# Tuning an antibody against methionine–tRNA ligase

A lysine on a strand of the target sits where the heavy and light chains of this antibody meet it, flanked by a proline and an arginine. The target is methionine–tRNA ligase, the enzyme that loads methionine onto its tRNA.

Target sequence: MGTPLIDISYFEKLDIRVGKVLSAEKVTGSRKLLRLIVDIGNEERQLIAGVAEYYEPKDLIGKYVVVLANLKPKRIMGLESKGMILAADASGVPVLLTVDKEVPPGSRVK

Starting antibody Fv: VH: QVQLQESGPGLVKPSQTLSLTCSFSGFSMTGAMAMYGWIRQPSGKGLEWLAHIFGFDVETYNPSLKSRLTISKDTSKNQVSLKITSVTAADTAVYFCAHNGDAGNGFAYWGQGTLVTVSS VL: DIQMTQSTSSLSASVGDRVTITCRASQSVDKYLNWYQQKPGKAVKLLIYYASELASGVPSRFSGSGSGTDYTLTISSLQQEDFATYFCQQAYGAPYTFGQGTKLEIK

Co-folded model of the target and the binder:
């Protein structure tokens, strides 16, 4: 059974941007979470991402990531996350999406 | 539609381990940000959150019971489980499993609950 | 622990009434506040999350408001099916505590 089809208008509701990671740190008390501050063009945004087992904080700083920016806020282990970093699911291993050429932080994904 | 069904032993003797399973139907456990939880309610009393687990396997426990609780999920079976060790009469309650759906940190979907009685 | 207080444990009202149920947190929960409805023999139903977001399938007569420590659930015109027990829950930090409940009864 395949994924249901949608109209383009559903995609157009999503605010997907390229962001630049400004800081990254492991969340105290968790082996799996990183706390990221990401430049999304018009603001610096805190995101909580479940990638700590696969990415070291130092290797993320300065990297470009793809952010879904208009999710309602959610708290994870007492920290607010205002969006989601997009990753490919490689058999349960998250592999972060990026751009193949440098673009300004905040560039929209269409 | 999304349905949750708790399965438990009904009756457990003091000092034993209570094991509960929540089976999901009409939905697959695929979202990394999905949240699955357990809440209990003693007869005629309020609701007590016990634990939750995210799709990326981050668990959080009620500190008052933390040493006795284990939450886990098995996505291949579409199940979430809770174990409570060293039970006493105070653990007698209806146990609910729940899932947030699209409701952020709120639980949009609940099972009907399963009564567990701790008695000699 | 963050304590959630519903100062009214039982409330009598008539069909058509505007009903307000309050919930107070012992510290700010920054709108991470949910409202649930519980009836005997039925699954618990989420009404409101994030203080004011209406959950899917919930009638528009339900609304939530508040910030900081003080939160309110409002039913704008009470219907027969709305007689139930209502719980708030903070979702700010563990343990994610519930209020003791407000039972809404027919006058």

None of these antibodies has been made or assayed, so every structure and outcome is a prediction. Numbering runs sequentially along each chain, not by an antibody scheme. Each trial mutates the incumbent, the best design so far.

## Trial 1: heavy phenylalanine 56 to methionine

What happens when a flexible chain replaces this aromatic ring in CDR-H2?

Result: Methionine outperforms the starting design in silico and is carried forward. Phenylalanine lies against target Leu33 and Ile76, while methionine keeps only Ile76. The contacts do not explain the gain, though a flexible hydrophobic chain may fit more easily.

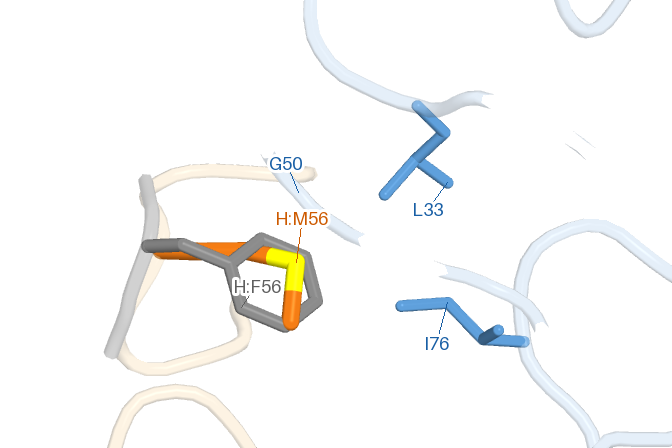
Heavy phenylalanine 56 to methionine, with the old side chain gray, the new one orange, and target Leu33, Gly50 and Ile76 blue. These views use one predicted model apiece and draw its polar contacts as dashes; the text follows the consensus of the predictions, so the two can differ.

## Trial 2: light alanine 91 to leucine

Does a larger hydrophobic side chain suit this CDR-L3 position?

Result: The mutant underperforms the incumbent in silico. Both residues only graze target Arg75, so leucine adds bulk without adding contact. It may crowd its own loop.

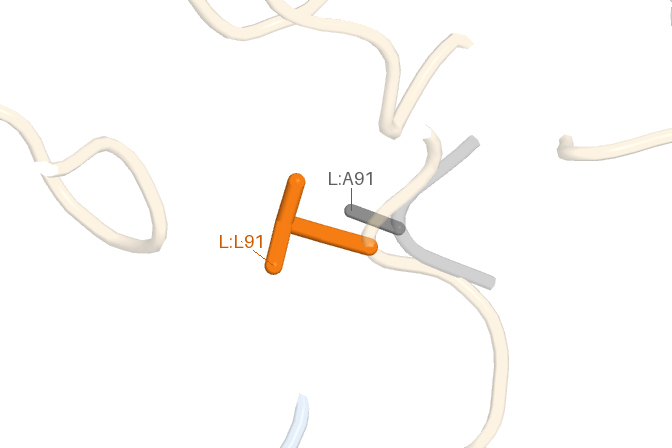
Light alanine 91 to leucine, with no target residue near enough to draw.

## Trial 3: heavy methionine 33 to asparagine, heavy glutamate 59 to leucine, light tyrosine 32 to tryptophan

How do two changes of polarity combine with a larger ring?

Result: Together they underperform in silico and are dropped. Heavy residue 33 trades packing against target Ile76 for Lys74, and heavy residue 59 loses its faint touch on target Met77. Light Trp32 keeps the tyrosine's contacts and adds target Pro73. Elsewhere, heavy Phe54 gains target Lys74 and heavy Val58 loses target Lys32. Giving up hydrophobic contact with Ile76 is a plausible cost, but no mutation is isolated.

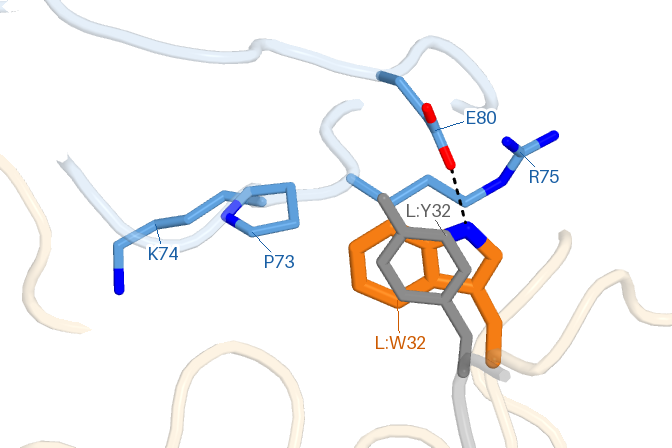
Light tyrosine 32 to tryptophan, beside target Pro73, Lys74, Arg75 and Glu80.

## Trial 4: heavy asparagine 105 to aspartate

What does a negative charge in CDR-H3 do beside target Lys74 and Arg75?

Result: Aspartate underperforms in silico, so asparagine stays. The hydrogen bond to the target Arg75 backbone and the packing against Lys74 survive, but packing against Arg75 goes. No salt bridge appears: nearby opposite charges do not necessarily pair.

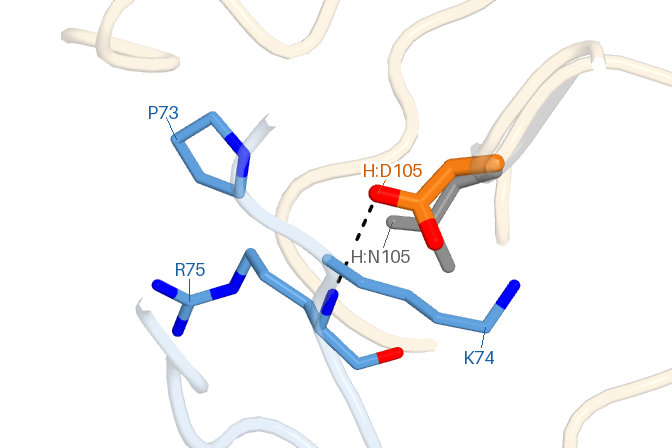
Heavy asparagine 105 to aspartate, with target Pro73, Lys74 and Arg75.

## Trial 5: light tyrosine 49 to glutamine

How does an amide compare with a phenol at this framework position?

Result: In silico, glutamine underperforms the incumbent. Tyrosine hydrogen-bonds to target Lys72, which glutamine hardly reaches. The longer, rigid tyrosine probably places its polar group better.

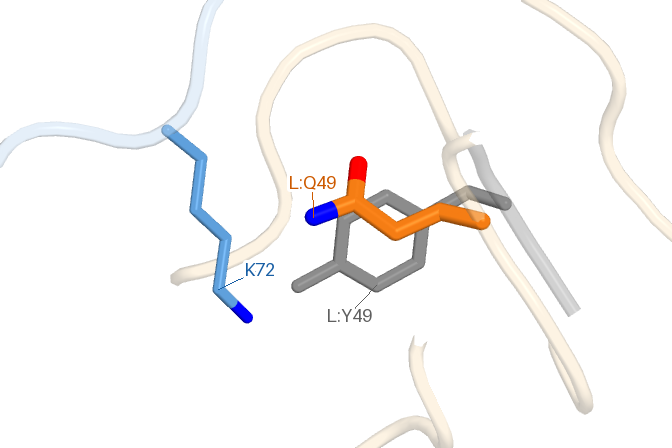
Light tyrosine 49 to glutamine, next to target Lys72.

## Trial 6: light aspartate 30 to glutamate, tyrosine 32 to arginine and tyrosine 92 to glutamate

What if more charged residues face target Arg75 and Glu80?

Result: The design underperforms in silico by a wide margin. In the incumbent, light Asp30 lies near the like-charged target Glu80, light Tyr32 hydrogen-bonds to that glutamate, and both tyrosines rest against target Arg75. The mutant cannot be placed reliably, so its contacts are unknown. Losing both rings may remove needed packing.

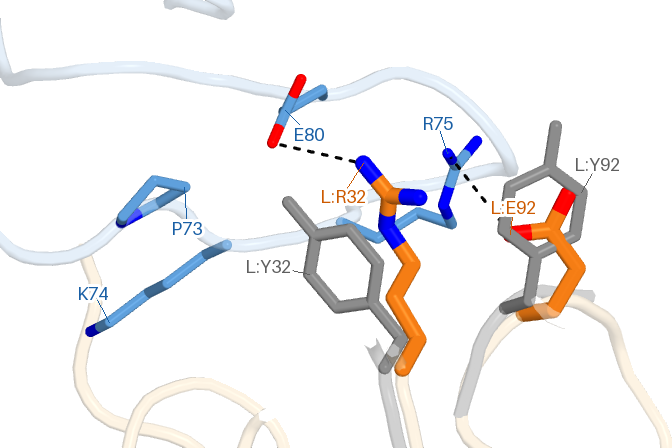
Light tyrosine 32 to arginine and tyrosine 92 to glutamate, with target Pro73, Lys74, Arg75 and Glu80.

## Trial 7: light tyrosine 32 to histidine

Is a smaller, more polar ring a better match in CDR-L1?

Result: Histidine underperforms in silico and is set aside. It still hydrogen-bonds to target Glu80 and lies against Arg75, and it picks up Pro73, but packing with Lys74 and Glu80 disappears. This suggests that the ring's breadth matters beyond the hydrogen bond.

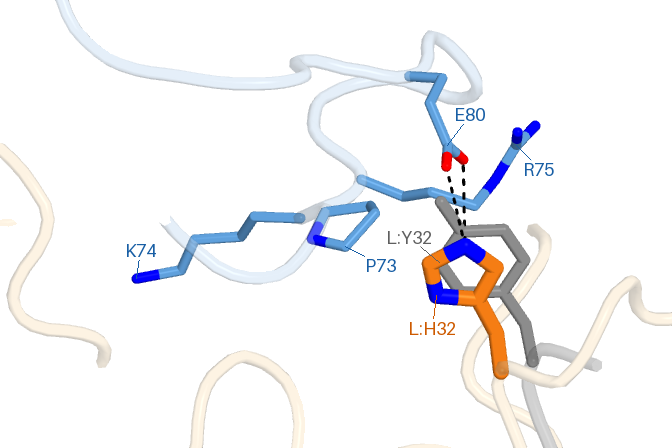
Light tyrosine 32 to histidine, facing target Pro73, Lys74, Arg75 and Glu80.

## Trial 8: heavy methionine 33 to phenylalanine, heavy asparagine 100 to aspartate, light tyrosine 32 to tryptophan

What comes of more aromatic surface plus a new acid in CDR-H3?

Result: The trio outperforms in silico and becomes the incumbent. Where heavy Met33 leans on target Ile76, Phe33 also reaches Leu71, Lys74, Ser81 and Met84, with a backbone hydrogen bond to Lys74. Heavy Asp100 turns a glancing contact with target Lys74 into a salt bridge, and light Trp32 adds target Pro73.

Heavy Phe54 and Gly104 also engage target Lys74, while light Tyr50 loses target Pro73 and light Glu53 loses its salt bridge to target Lys72. Filling a largely hydrophobic patch and pairing the lysine are plausible gains, but the credit belongs to the set.

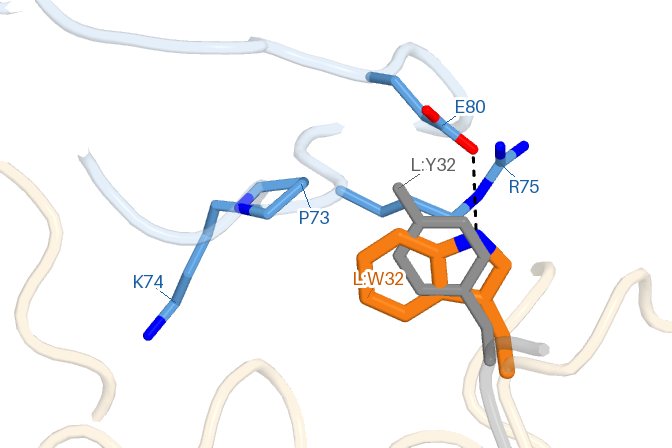
Light tyrosine 32 to tryptophan, against target Pro73, Lys74, Arg75 and Glu80.

## Trial 9: heavy methionine 35 to proline, valine 58 to tyrosine and asparagine 105 to glutamate

How does the design respond to a mutation in each heavy loop?

Result: It underperforms the incumbent severely in silico. Beforehand, heavy Met35 brushes target Lys74, heavy Val58 nestles against target Lys32, Leu33 and Met77, and heavy Asn105 bonds to the target Arg75 backbone. Afterward there is no dependable model of the complex. Proline's rigidity, tyrosine's bulk or glutamate's charge could each contribute.

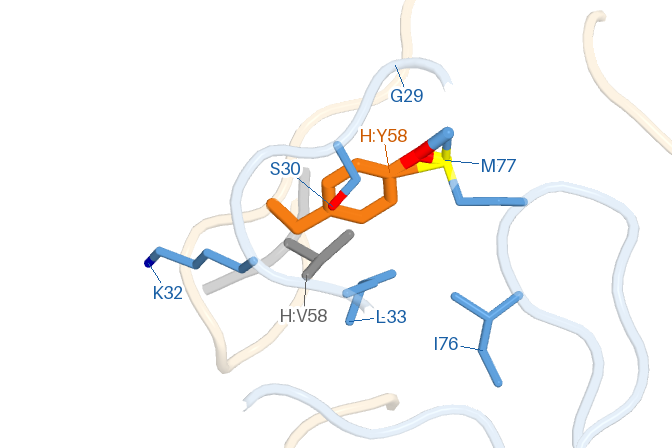
Heavy valine 58 to tyrosine, among target Gly29, Ser30, Lys32, Leu33, Ile76 and Met77.

## Trial 10: light alanine 91 to serine

Does adding a hydroxyl here make a difference?

Result: Serine roughly ties in silico, and alanine stays. Either residue merely skims target Arg75. Taken with leucine, this suggests a position that tolerates small side chains better than bulky ones.

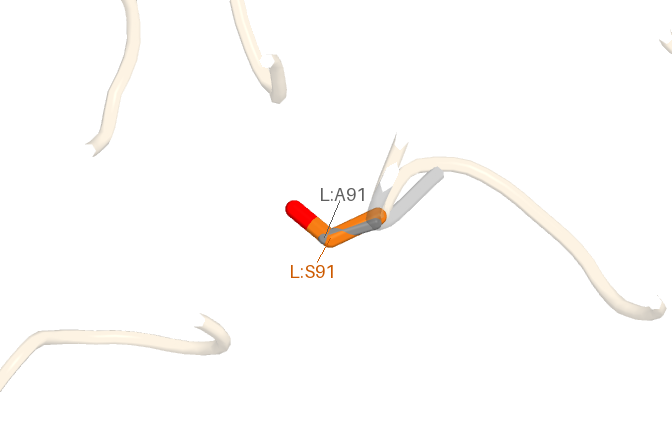
Light alanine 91 to serine, with no target residue within drawing range.

## Trial 11: heavy methionine 56 to serine

What if this CDR-H2 side chain becomes short and polar?

Result: Serine underperforms heavily in silico and is discarded. In the incumbent, methionine only brushes target Lys32, Leu33, Gly50 and Ile76, and serine no longer reaches the latter two. Other packing lapses too: heavy Phe33 with target Ser81, heavy Phe54 with target Lys74, and heavy Val58 with target Lys32. Methionine may brace its neighbors, filling space that serine cannot while adapting better than phenylalanine.

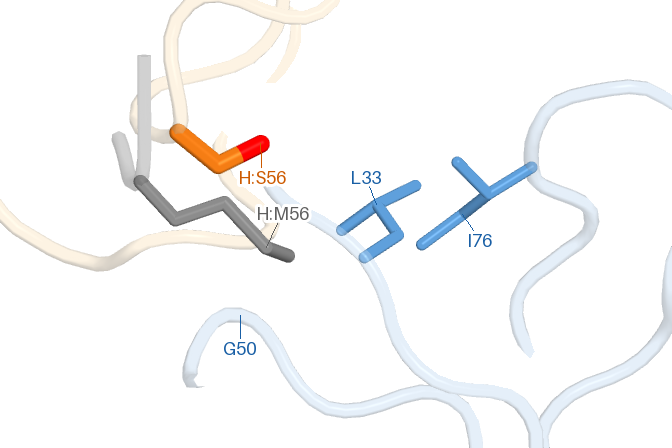
Heavy methionine 56 to serine, near target Leu33, Gly50 and Ile76.

## Trial 12: light lysine 31 to asparagine

Does removing a positive charge from CDR-L1 matter?

Result: The mutant performs about the same in silico and is not kept. Neither residue has a lasting contact with the target, and new packing between heavy Met56 and target Leu33 brings no clear benefit.

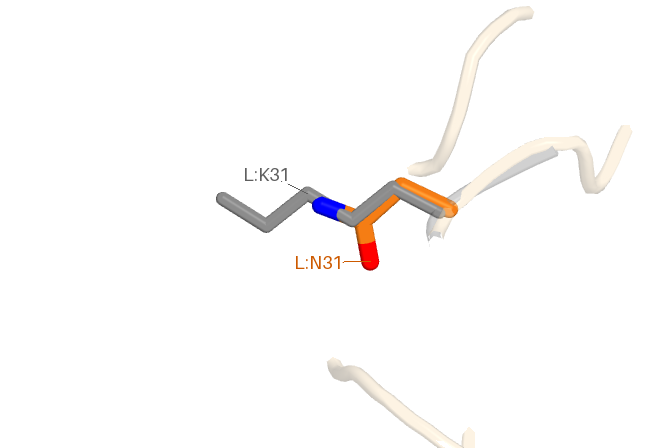
Light lysine 31 to asparagine, with no target residue close enough to show.

## Trial 13: heavy aspartate 57 to tryptophan, heavy aspartate 102 to serine, light tyrosine 49 to glutamine

What follows from replacing two acids and a framework ring?

Result: In silico, the combination greatly underperforms the incumbent. Heavy Asp57 normally makes a backbone hydrogen bond to target Lys32, while target Lys72 is grazed by heavy Asp102 and hydrogen-bonded by light Tyr49. The mutant's placement is too uncertain to read. The glutamine is unfavorable alone in an earlier incumbent, and removing acids near lysines may add to the cost.

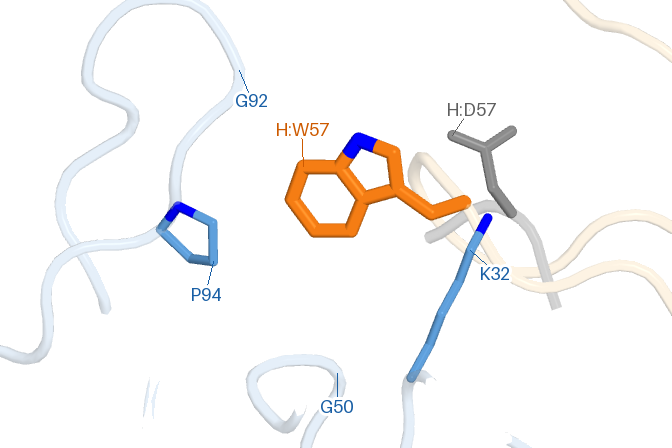
Heavy aspartate 57 to tryptophan, with target Lys32, Gly50, Gly92 and Pro94.

## Trial 14: heavy phenylalanine 33 to tyrosine

How does this CDR-H1 ring fare with a hydroxyl at its tip?

Result: Tyrosine comes out about level in silico, so phenylalanine remains. Tyrosine adds hydrogen bonds to target Ser81 and the backbones of Ile48 and Gly83, but gives up packing against Leu71 and Lys74. The new bonds may only repay that loss and the cost of stripping water from the hydroxyl.

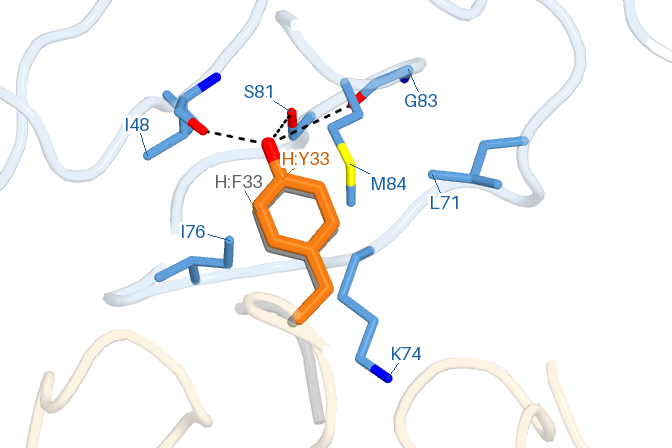
Heavy phenylalanine 33 to tyrosine, amid target Ile48, Leu71, Lys74, Ile76, Ser81, Gly83 and Met84.

## Trial 15: light proline 95 to alanine

What happens when CDR-L3 loses its proline?

Result: Alanine outperforms in silico and joins the incumbent. Neither residue steadily touches the target, but light Ala94 now meets target Met77, and heavy Met56 settles against target Leu33 and Ile76. The effect seems indirect, perhaps through a freer loop backbone.

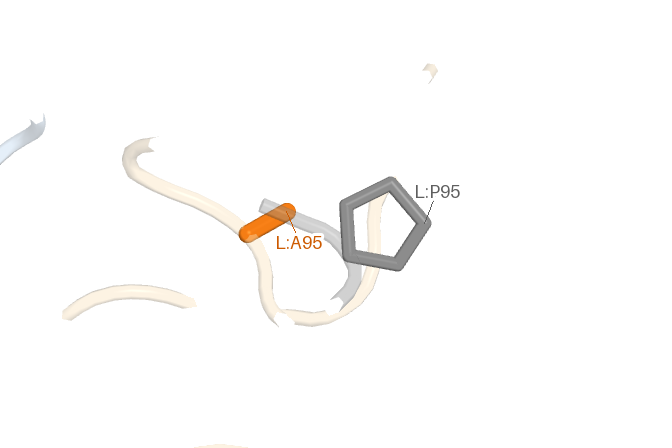
Light proline 95 to alanine, with no target residue near enough to appear.

## Trial 16: light glycine 93 to aspartate

How does the same loop take an acid in place of glycine?

Result: Aspartate roughly matches the incumbent in silico and is not adopted. Both residues make only marginal contact with target Gly78, and the charge finds no partner there.

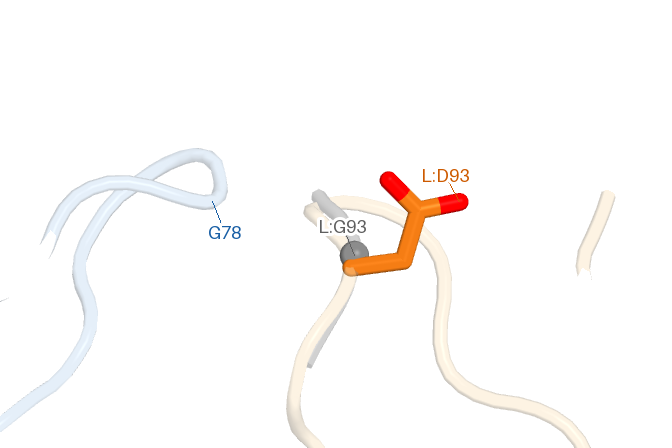
Light glycine 93 to aspartate, beside target Gly78.

## The final design

The best design comes from trial 15. It carries heavy methionine 33 to phenylalanine, phenylalanine 56 to methionine and asparagine 100 to aspartate, plus light tyrosine 32 to tryptophan and proline 95 to alanine. It far outperforms the start in silico, with a confidently predicted interface.

Final sequence: VH: QVQLQESGPGLVKPSQTLSLTCSFSGFSMTGAFAMYGWIRQPSGKGLEWLAHIFGMDVETYNPSLKSRLTISKDTSKNQVSLKITSVTAADTAVYFCAHDGDAGNGFAYWGQGTLVTVSS VL: DIQMTQSTSSLSASVGDRVTITCRASQSVDKWLNWYQQKPGKAVKLLIYYASELASGVPSRFSGSGSGTDYTLTISSLQQEDFATYFCQQAYGAAYTFGQGTKLEIK

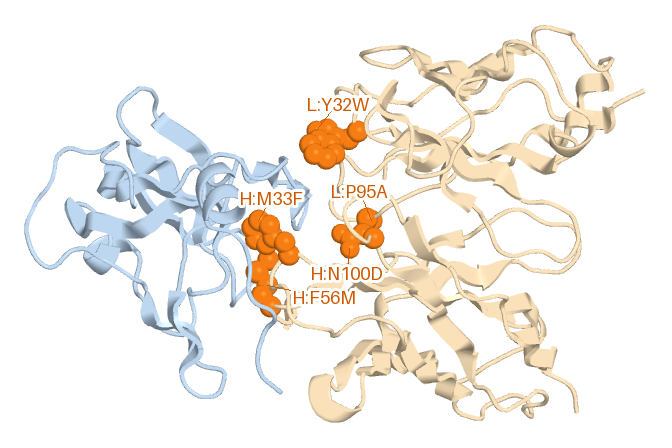
The final complex, with the target pale blue, the binder pale orange and side chains changed from the start as orange spheres.

## What this target wants

The predictions favor surrounding target Lys74 and its neighbors. That means an aromatic ring at heavy 33 for the patch around target Ile76 and Met84, an aspartate at heavy 100 for the salt bridge, and a broad ring at light 32, although their gain is seen only as a set. Heavy Gly104 adds a backbone hydrogen bond to the lysine, while neutral heavy Asn105 and aromatic light Tyr92 hold target Arg75.

Near target Leu33, Ile76 and Met77, the models favor hydrophobic heavy Phe54, Met56 and Val58, with heavy Asp57 making a backbone hydrogen bond to target Lys32. They also prefer alanine to proline at light 95, a small residue at light 91, and tyrosine to glutamine at light 49.

The predictions argue against serine at heavy 56, histidine at light 32, an acid at heavy 105 and, less certainly, exchanging the light chain's contact rings for charges.